# Mutating a nanobody against a Lysobacter response regulator

The target is a response regulator receiver domain-containing protein from Lysobacter.

Target sequence, possibly a single domain of the protein: MSWRLLFVDDAEEDVELAEFALSELAVPWTRRRVATRDELIAALRDYDPHLVLCDLNLPGFCWEEARQLVFAAAPSPQFAVLTGAVEQAEHLAGLPVWDKNRLDRLPRQVSALLAPLRAAPAA

Starting nanobody, numbered sequentially along the chain: QLQLVESGGGLVQAGGSLRLSCTASGSPRHMGWFRQGPGKEREFVASITVSKGSTYYVDSVKGRFTISRDNAKNTLYLQMNSLKSEDTAVYYCAALQPPFRFANLHWGKGTRVTVSS

Folding the sequences together gives this model.
């Protein structure tokens, strides 16, 4: 099973850094990056991600709207914030908030969120 | 086939410096360094993007290590300053090979760094 990761982020370099960090994952994976509302809507349909990694600072639409779109999808992807501005996220209760300054943690963070979906299904 | 060859390892006193090199035979997309200390799992150290040269470092090496890349030579460098005994490890160059939709790290054979007190 291949994990499909969707980055909602206008900073291509940040996604490139995350991509390299995630290359340690033992499970096959792909990624796509979107930066606009329309792109996100299309990717939720056409790419059907398992996990959305959303930046807080998006030009043209807010991350709260991205979260609403993701939660409304069927099936609904897992959702986490991936940001370099963790101090701006200190009030975000109930969401995984992952630090772009700690990409060394990213493989474990992704695995912890997605591996139960892979490891559990045979039962 | 992408080939990665590391060099520059050796024995150095604590507080000293070493510069590691890694030459790629192909056209890797992203390159970085990992290390494996005695009895430890391999850990990520630093990486650099090919597009703008943005860098990332783990906290334990920030301010001491500098990653850089010479695109004309397909060579990755790791300048290691203020070395500590906990930096003792085999250092591996790693690269992502285009064209990809999957995580496919390619690894060098490693170069040993020993930091003595």
């Amino acid at each position: 099973m291949s994990w499909r990761l969707l980055f909602v982020d206008d900073a291509e370099e940040d996604v490139e850094l995350a991509e390299f960090a995630l290359s340690e994952l033992a499970v096959p994976w792909t990624r796509r990056r979107v930066a606009t509302r329309d792109e996100l809507i299309a990717a939720l349909r056409d790419y059907d991600p398992h996990l959305v990694l959303c930046d807080l600072n998006l030009p043209g639409f807010c991350w709260e709207e991205a979260r609403q779109l993701v939660f409304a999808a069927a099936p609904s992807p897992q959702f986490a914030v991936l940001t370099g501005a963790v101090e701006q996220a200190e009030h975000l209760a109930g969401l995984p908030v992952w630090d772009k300054n700690r990409l060394d943690r990213l493989p474990r963070q992704v695995s912890a969120l997605l591996a139960p979906l892979r490891a559990a299904p045979a039962a | 086939q992408l080939q990665l060859v590391e060099s520059g390892g050796g024995l150095v006193q604590a507080g000293g410096s070493l510069r590691l090199s890694c030459t790629a035979s192909g056209s890797p997309r992203h390159m970085g360094w990992f290390r494996q200390g005695p009895g430890k799992e391999r850990e990520f150290v630093a990486s650099i993007t090919v597009s703008k040269g943005s860098t990332y470092y783990v906290d334990s090496v920030k301010g001491r290590f500098t990653i850089s890349r010479d695109n004309a030579k397909n060579t990755l460098y790791l300048q290691m300053n203020s070395l500590k005994s906990e930096d003792t490890a085999v250092y591996y160059c790693a690269a992502l090979q285009p064209p990809f939709r999957f995580a496919n790290l390619h690894w060098g054979k490693g170069t040993r760094v020993t930091v003595s007190s």

All structures and outcomes here are computed rather than measured, with effects on binding inferred from the interfaces of modelled complexes.

## 1. Thr49Arg/Lys52Asp

Thr49Arg/Lys52Asp underperforms the starting nanobody in silico, so the start remains the incumbent, the best design so far. Binder Thr49 hydrogen-bonds to target Glu13 and nestles against Glu16 and Leu17 on the same helix, while binder Lys52 reaches Glu13 through a backbone hydrogen bond. The variant cannot be placed reliably. Arginine may crowd the site, or aspartate may repel the acidic helix.

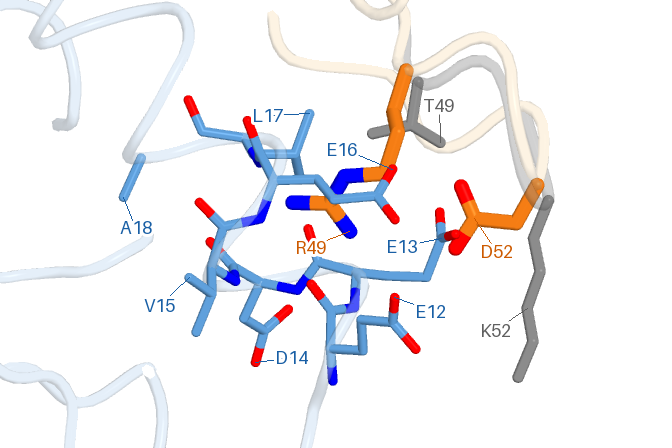
Thr49Arg/Lys52Asp overlaid on the earlier pose, with old side chains gray, new ones orange and target residues, including Glu13, Glu16 and Leu17, blue. In every panel, a dashed line is a polar contact in that particular model; a bond that most other predictions lack is treated as absent in the text.

## 2. Ser47Leu/Thr49Asn

The Ser47Leu/Thr49Asn design also underperforms. In the incumbent, Ser47 lies against target Phe20 and Thr49 bonds to target Glu13. Both replacements are larger and may fit poorly so close to the helix, although the model is too uncertain to show their contacts.

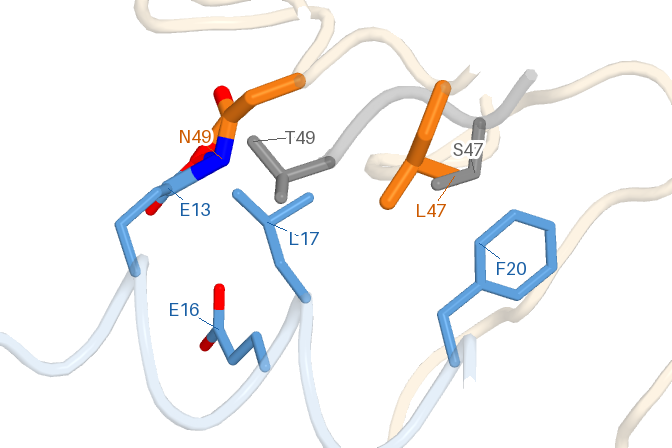
Ser47Leu/Thr49Asn beside target Glu13, Glu16, Leu17 and Phe20.

## 3. Thr49Lys

On its own, Thr49Lys underperforms the incumbent and yields no dependable pose. A positive charge might seem suited to target Glu13 and Glu16, but lysine gives up threonine's short, branched shape and its hydroxyl. Together with the arginine and asparagine designs, this suggests that fit matters more here than charge.

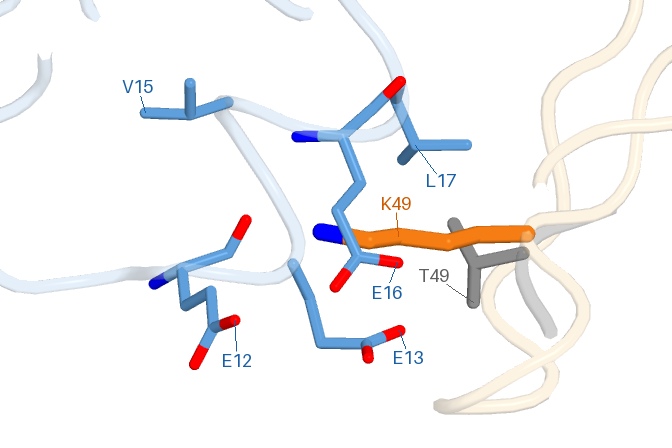
Thr49Lys overlaid on the earlier pose, near target Glu13, Glu16 and Leu17.

## 4. Lys52Phe/Phe102Tyr

With Lys52Phe/Phe102Tyr, the nanobody underperforms in silico. The incumbent's Lys52 rests against target Glu13, and its Phe102 against target Thr30. Removing a positive charge beside a glutamate could be costly, but with two mutations and an unresolved pose, neither can be blamed.

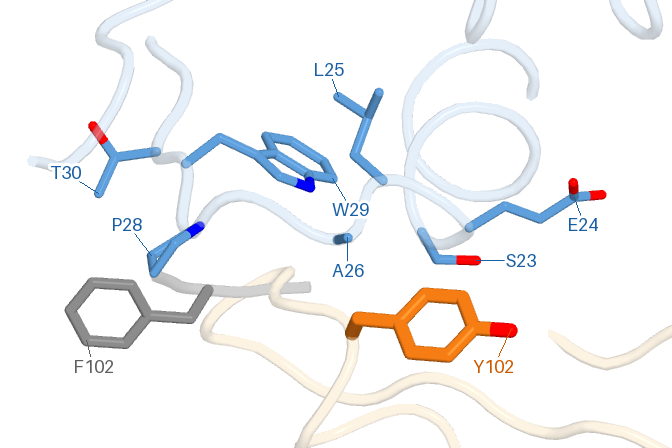
Phe102Tyr overlaid on the earlier pose, near target Pro28, Trp29 and Thr30.

## 5. Phe102Tyr/Leu105Thr

Phe102Tyr/Leu105Thr outperforms the incumbent by a wide margin, and both mutations are carried forward. The binder's ring at 102 shifts from target Thr30 to Pro28. Where Leu105 leaned on target Phe20 and Ser23, the smaller threonine only grazes Ser23.

Elsewhere, binder Phe44 gains contact with target Ala21, binder Ala94 meets target Phe20, and binder Ser54 adds a backbone hydrogen bond to target Glu13. Binder Arg29 no longer sits close to the like-charged target Arg31. The nanobody may be settling more comfortably onto the helix, though the gain belongs to the pair of mutations.

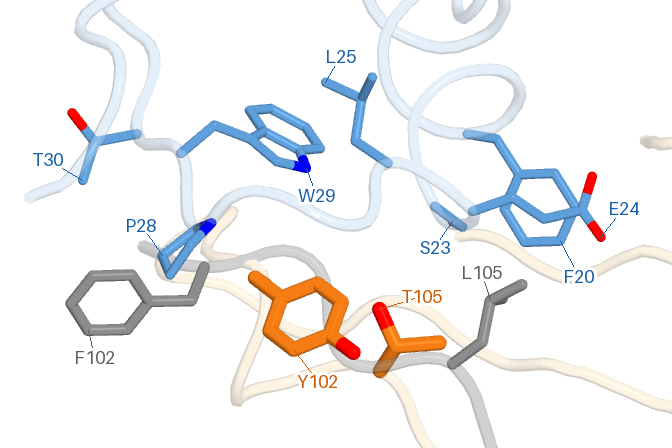
Phe102Tyr/Leu105Thr with target Phe20, Ser23, Pro28 and Thr30.

## 6. Ala103Asn

Ala103Asn performs about as well as the new incumbent and is not kept. Alanine has no consistent partner in this complex, whereas asparagine touches target Trp29. An added contact need not improve predicted binding.

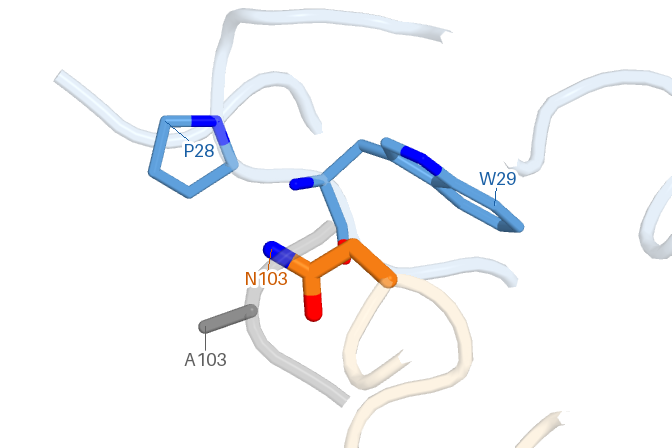
Ala103Asn near target Pro28 and Trp29, with the old binder overlaid on the new pose.

## 7. His30Arg

His30Arg roughly ties with the incumbent, which stays. Histidine contacts target Glu16. The longer arginine also reaches target Phe20 and forms a salt bridge with Glu19, but it brings its charge close to target Arg31. Attraction and repulsion may cancel on this mixed surface.

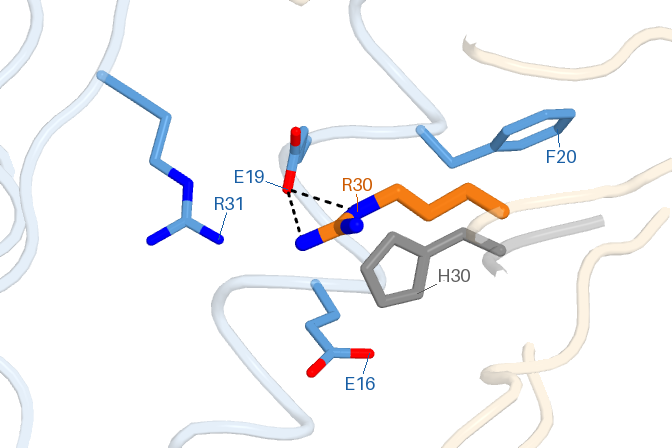
His30Arg among target Glu16, Glu19, Phe20 and Arg31.

## 8. His30Tyr/Tyr56Gly

The His30Tyr/Tyr56Gly design underperforms severely. Binder Tyr56 lies along target Asn101, Arg102 and Leu103, hydrogen-bonding to the backbone of Leu103 and Asp104 and to the Asp104 side chain. Glycine has neither ring nor hydroxyl to do this, and no trustworthy pose emerges. That loss is a plausible cause, although replacing binder His30 beside target Glu16 may contribute.

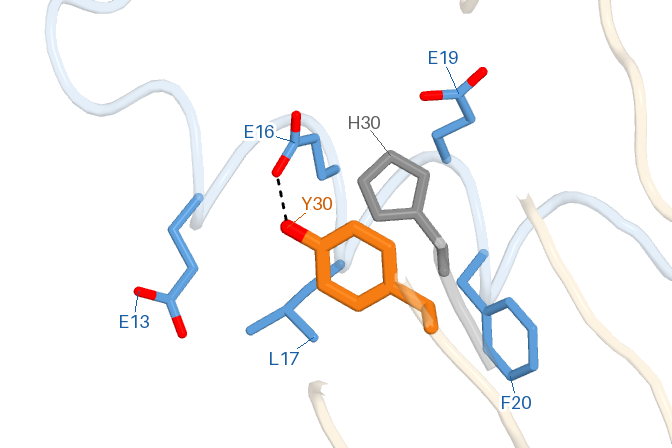
His30Tyr near target Glu16, Glu19 and Phe20.

## 9. Leu96Val/Phe100Asp

Leu96Val/Phe100Asp makes little difference in silico and is set aside. Valine preserves leucine's contacts with target Glu19 and Phe20, while aspartate loses those that phenylalanine made with target Glu19 and Arg31. New contacts from binder Tyr56 to the target Asn101 backbone and from binder Trp107 to target Ser23 may compensate.

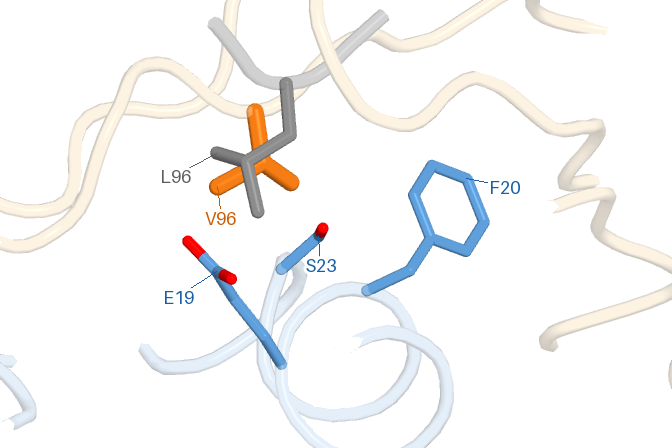
Leu96Val beside target Glu19, Phe20 and Ser23.

## 10. Thr49Lys

Made on the current incumbent, Thr49Lys underperforms by a large margin. Threonine still bonds to target Glu13 and fits against Glu16 and Leu17, and the lysine variant again cannot be positioned with confidence. The mutations at binder positions 102 and 105 apparently leave this site no more tolerant.

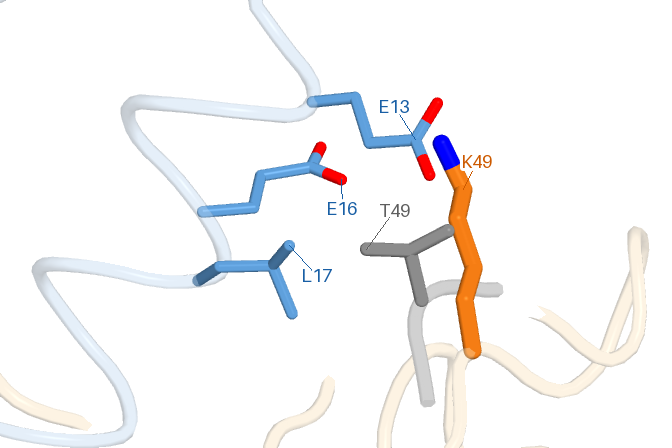
Thr49Lys with target Glu13, Glu16 and Leu17.

## 11. Ser51Thr/Tyr102Phe

Ser51Thr/Tyr102Phe comes out about level, so the incumbent holds. Binder Ser51 hydrogen-bonds to target Glu13 and Glu16, and threonine keeps only the latter bond. The restored Phe102 leaves target Pro28 and just brushes Trp29 and Thr30. This hints that Leu105Thr mattered more in design 5, although no design tests it alone.

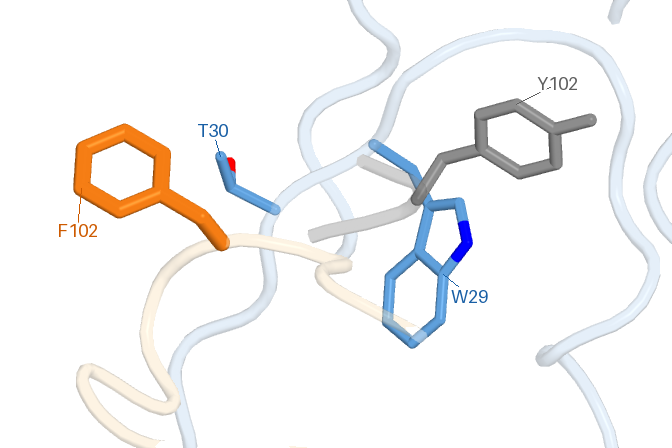
Tyr102Phe near target Trp29 and Thr30, with the old binder overlaid on the new pose.

## 12. Ser51Met/Tyr56Asn

In silico, Ser51Met/Tyr56Asn greatly underperforms the incumbent. Methionine lacks the hydroxyl that links binder Ser51 to target Glu13 and Glu16, and asparagine is probably too short to replace tyrosine along target Asn101 to Asp104. The variant's placement is uncertain, and either loss could be responsible.

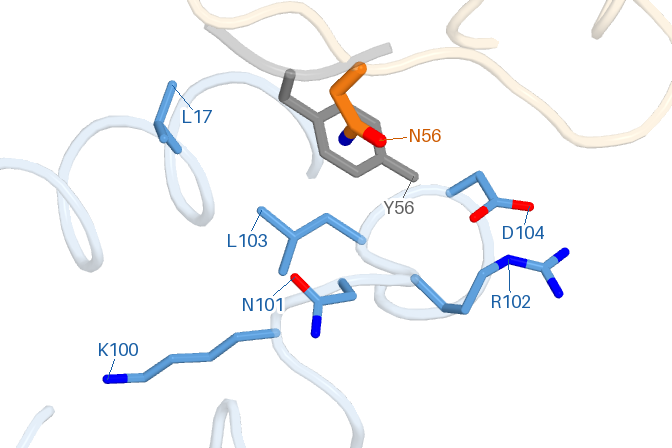
Tyr56Asn with target Leu17 and Lys100 through Asp104.

## 13. His30Asn

His30Asn outperforms the incumbent and takes its place. Where histidine simply rested against target Glu16, asparagine hydrogen-bonds to that residue's backbone and contacts target Phe20. Binder Thr105 also gains a hydrogen bond to target Ser23. A compact, neutral amide seems to suit this spot, engaging the helix without bringing a positive charge toward target Arg31.

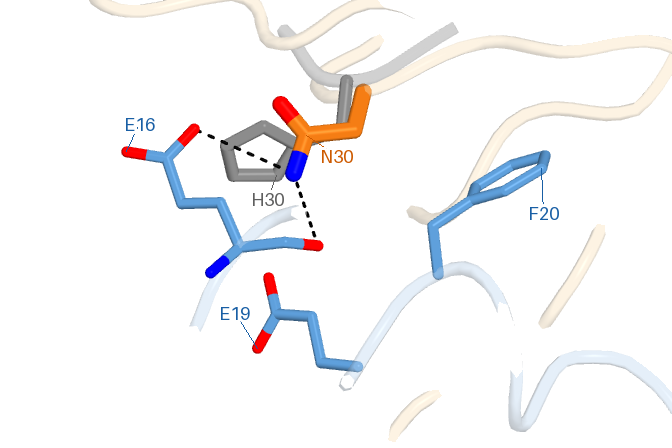
His30Asn beside target Glu16, Glu19 and Phe20.

## 14. Arg29Tyr/Asn30Arg

Against the new incumbent, Arg29Tyr/Asn30Arg underperforms heavily. Binder Tyr29 replaces a like-charge encounter with a hydrogen bond to target Arg31. Binder Arg30 forms salt bridges with target Glu16 and Glu19, but now approaches Arg31 itself. The hydrogen bonds from binder Asn30 to the target backbone and from binder Thr105 to target Ser23 disappear. These losses may matter, but the contacts do not explain so large a drop.

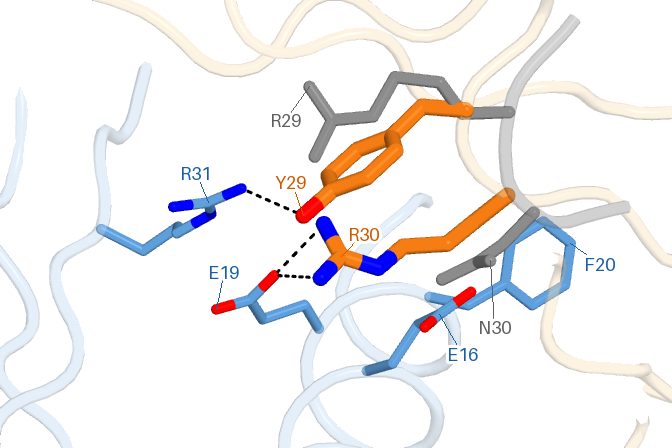
Arg29Tyr/Asn30Arg among target Glu16, Glu19, Phe20 and Arg31.

## 15. Ala103Asn

Ala103Asn is again on a par with the incumbent and is not adopted. This time both alanine and asparagine lie against target Trp29 and share a backbone-to-backbone hydrogen bond with it. Such a bond needs no particular side chain, which may explain the tie.

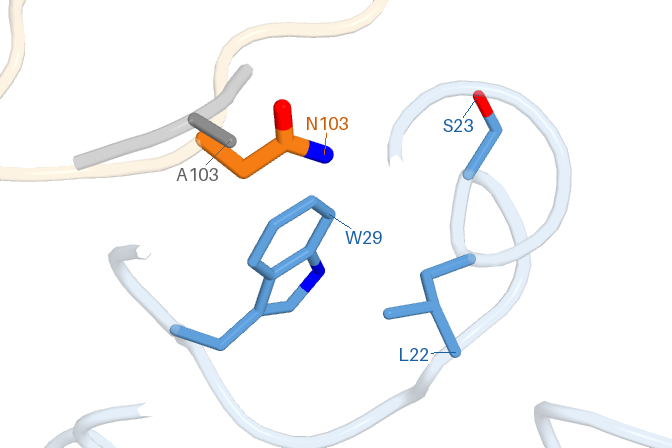
Ala103Asn with target Leu22, Ser23 and Trp29.

## 16. Thr55Trp/Arg101Gln

Thr55Trp/Arg101Gln leaves performance essentially unchanged, and the incumbent stands. Either residue at binder position 55 only skims target Leu17. Binder Arg101 lightly touches target Thr30, and glutamine adds only a faint contact with Trp29. Both positions appear peripheral, although binder Thr49 loses contact with target Glu16 and binder Lys52 loses its backbone bond to target Glu13.

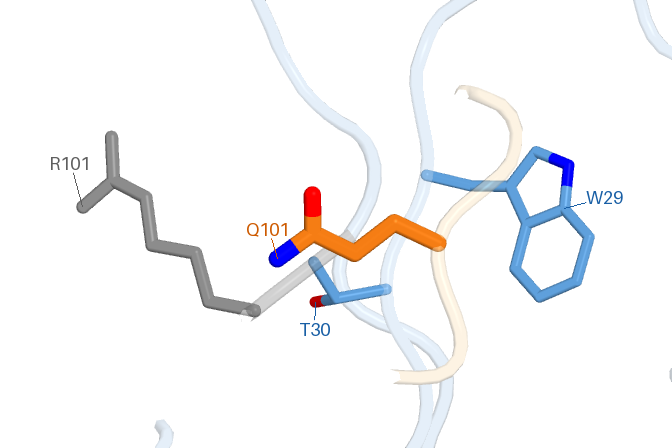
Arg101Gln near target Trp29 and Thr30, with the old binder overlaid on the new pose.

## The final design and what the predictions favor

The best overall is design 13, carrying His30Asn/Phe102Tyr/Leu105Thr. It far outperforms the start in silico, and its interface is predicted with moderate confidence.

Final sequence: QLQLVESGGGLVQAGGSLRLSCTASGSPRNMGWFRQGPGKEREFVASITVSKGSTYYVDSVKGRFTISRDNAKNTLYLQMNSLKSEDTAVYYCAALQPPFRYANTHWGKGTRVTVSS

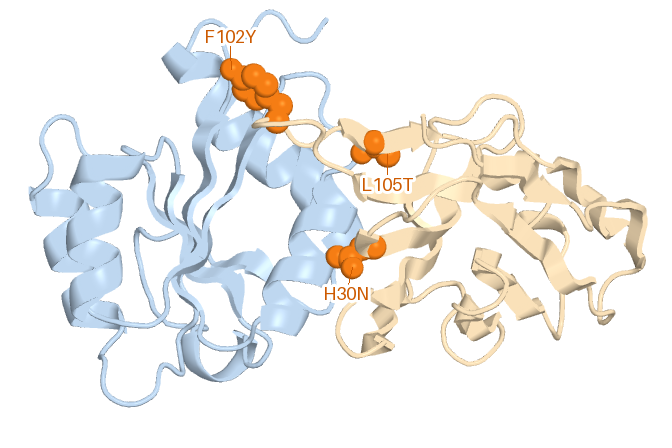
The whole final complex, with the target pale blue, the binder pale orange and side chains that differ from the start as orange spheres.

The predictions favor small polar side chains against the target's acidic helix. Binder Thr49, Ser51 and Ser54 offer hydroxyls to target Glu13, with Ser51 also reaching Glu16. Binder Asn30, the only mutation to bring a gain by itself, bonds to the helix backbone. Target Phe20 is surrounded by binder Phe34, Phe44, Ser47, Ala94 and Leu96, a largely hydrophobic patch.

On one flank, the models favor binder Tyr56, whose ring and hydroxyl engage the target between Asn101 and Asp104. On the other, they favor a small polar Thr105 beside target Ser23, together with an aromatic residue at binder position 102 and a backbone bond from position 103 to target Trp29. Binder positions 55, 100, 101 and 103 tolerate the replacements tried.

The predictions argue most directly against a long, positive side chain at binder position 49. On the weaker evidence of paired mutations, they also discourage removing the binder's Tyr56, replacing Lys52, or placing bulky hydrophobic residues at 47 or 51. Arginine at binder position 30 brings no predicted gain despite its salt bridges, so on this acidic surface a close fit and well-placed hydrogen bonds appear to count for more than added positive charge.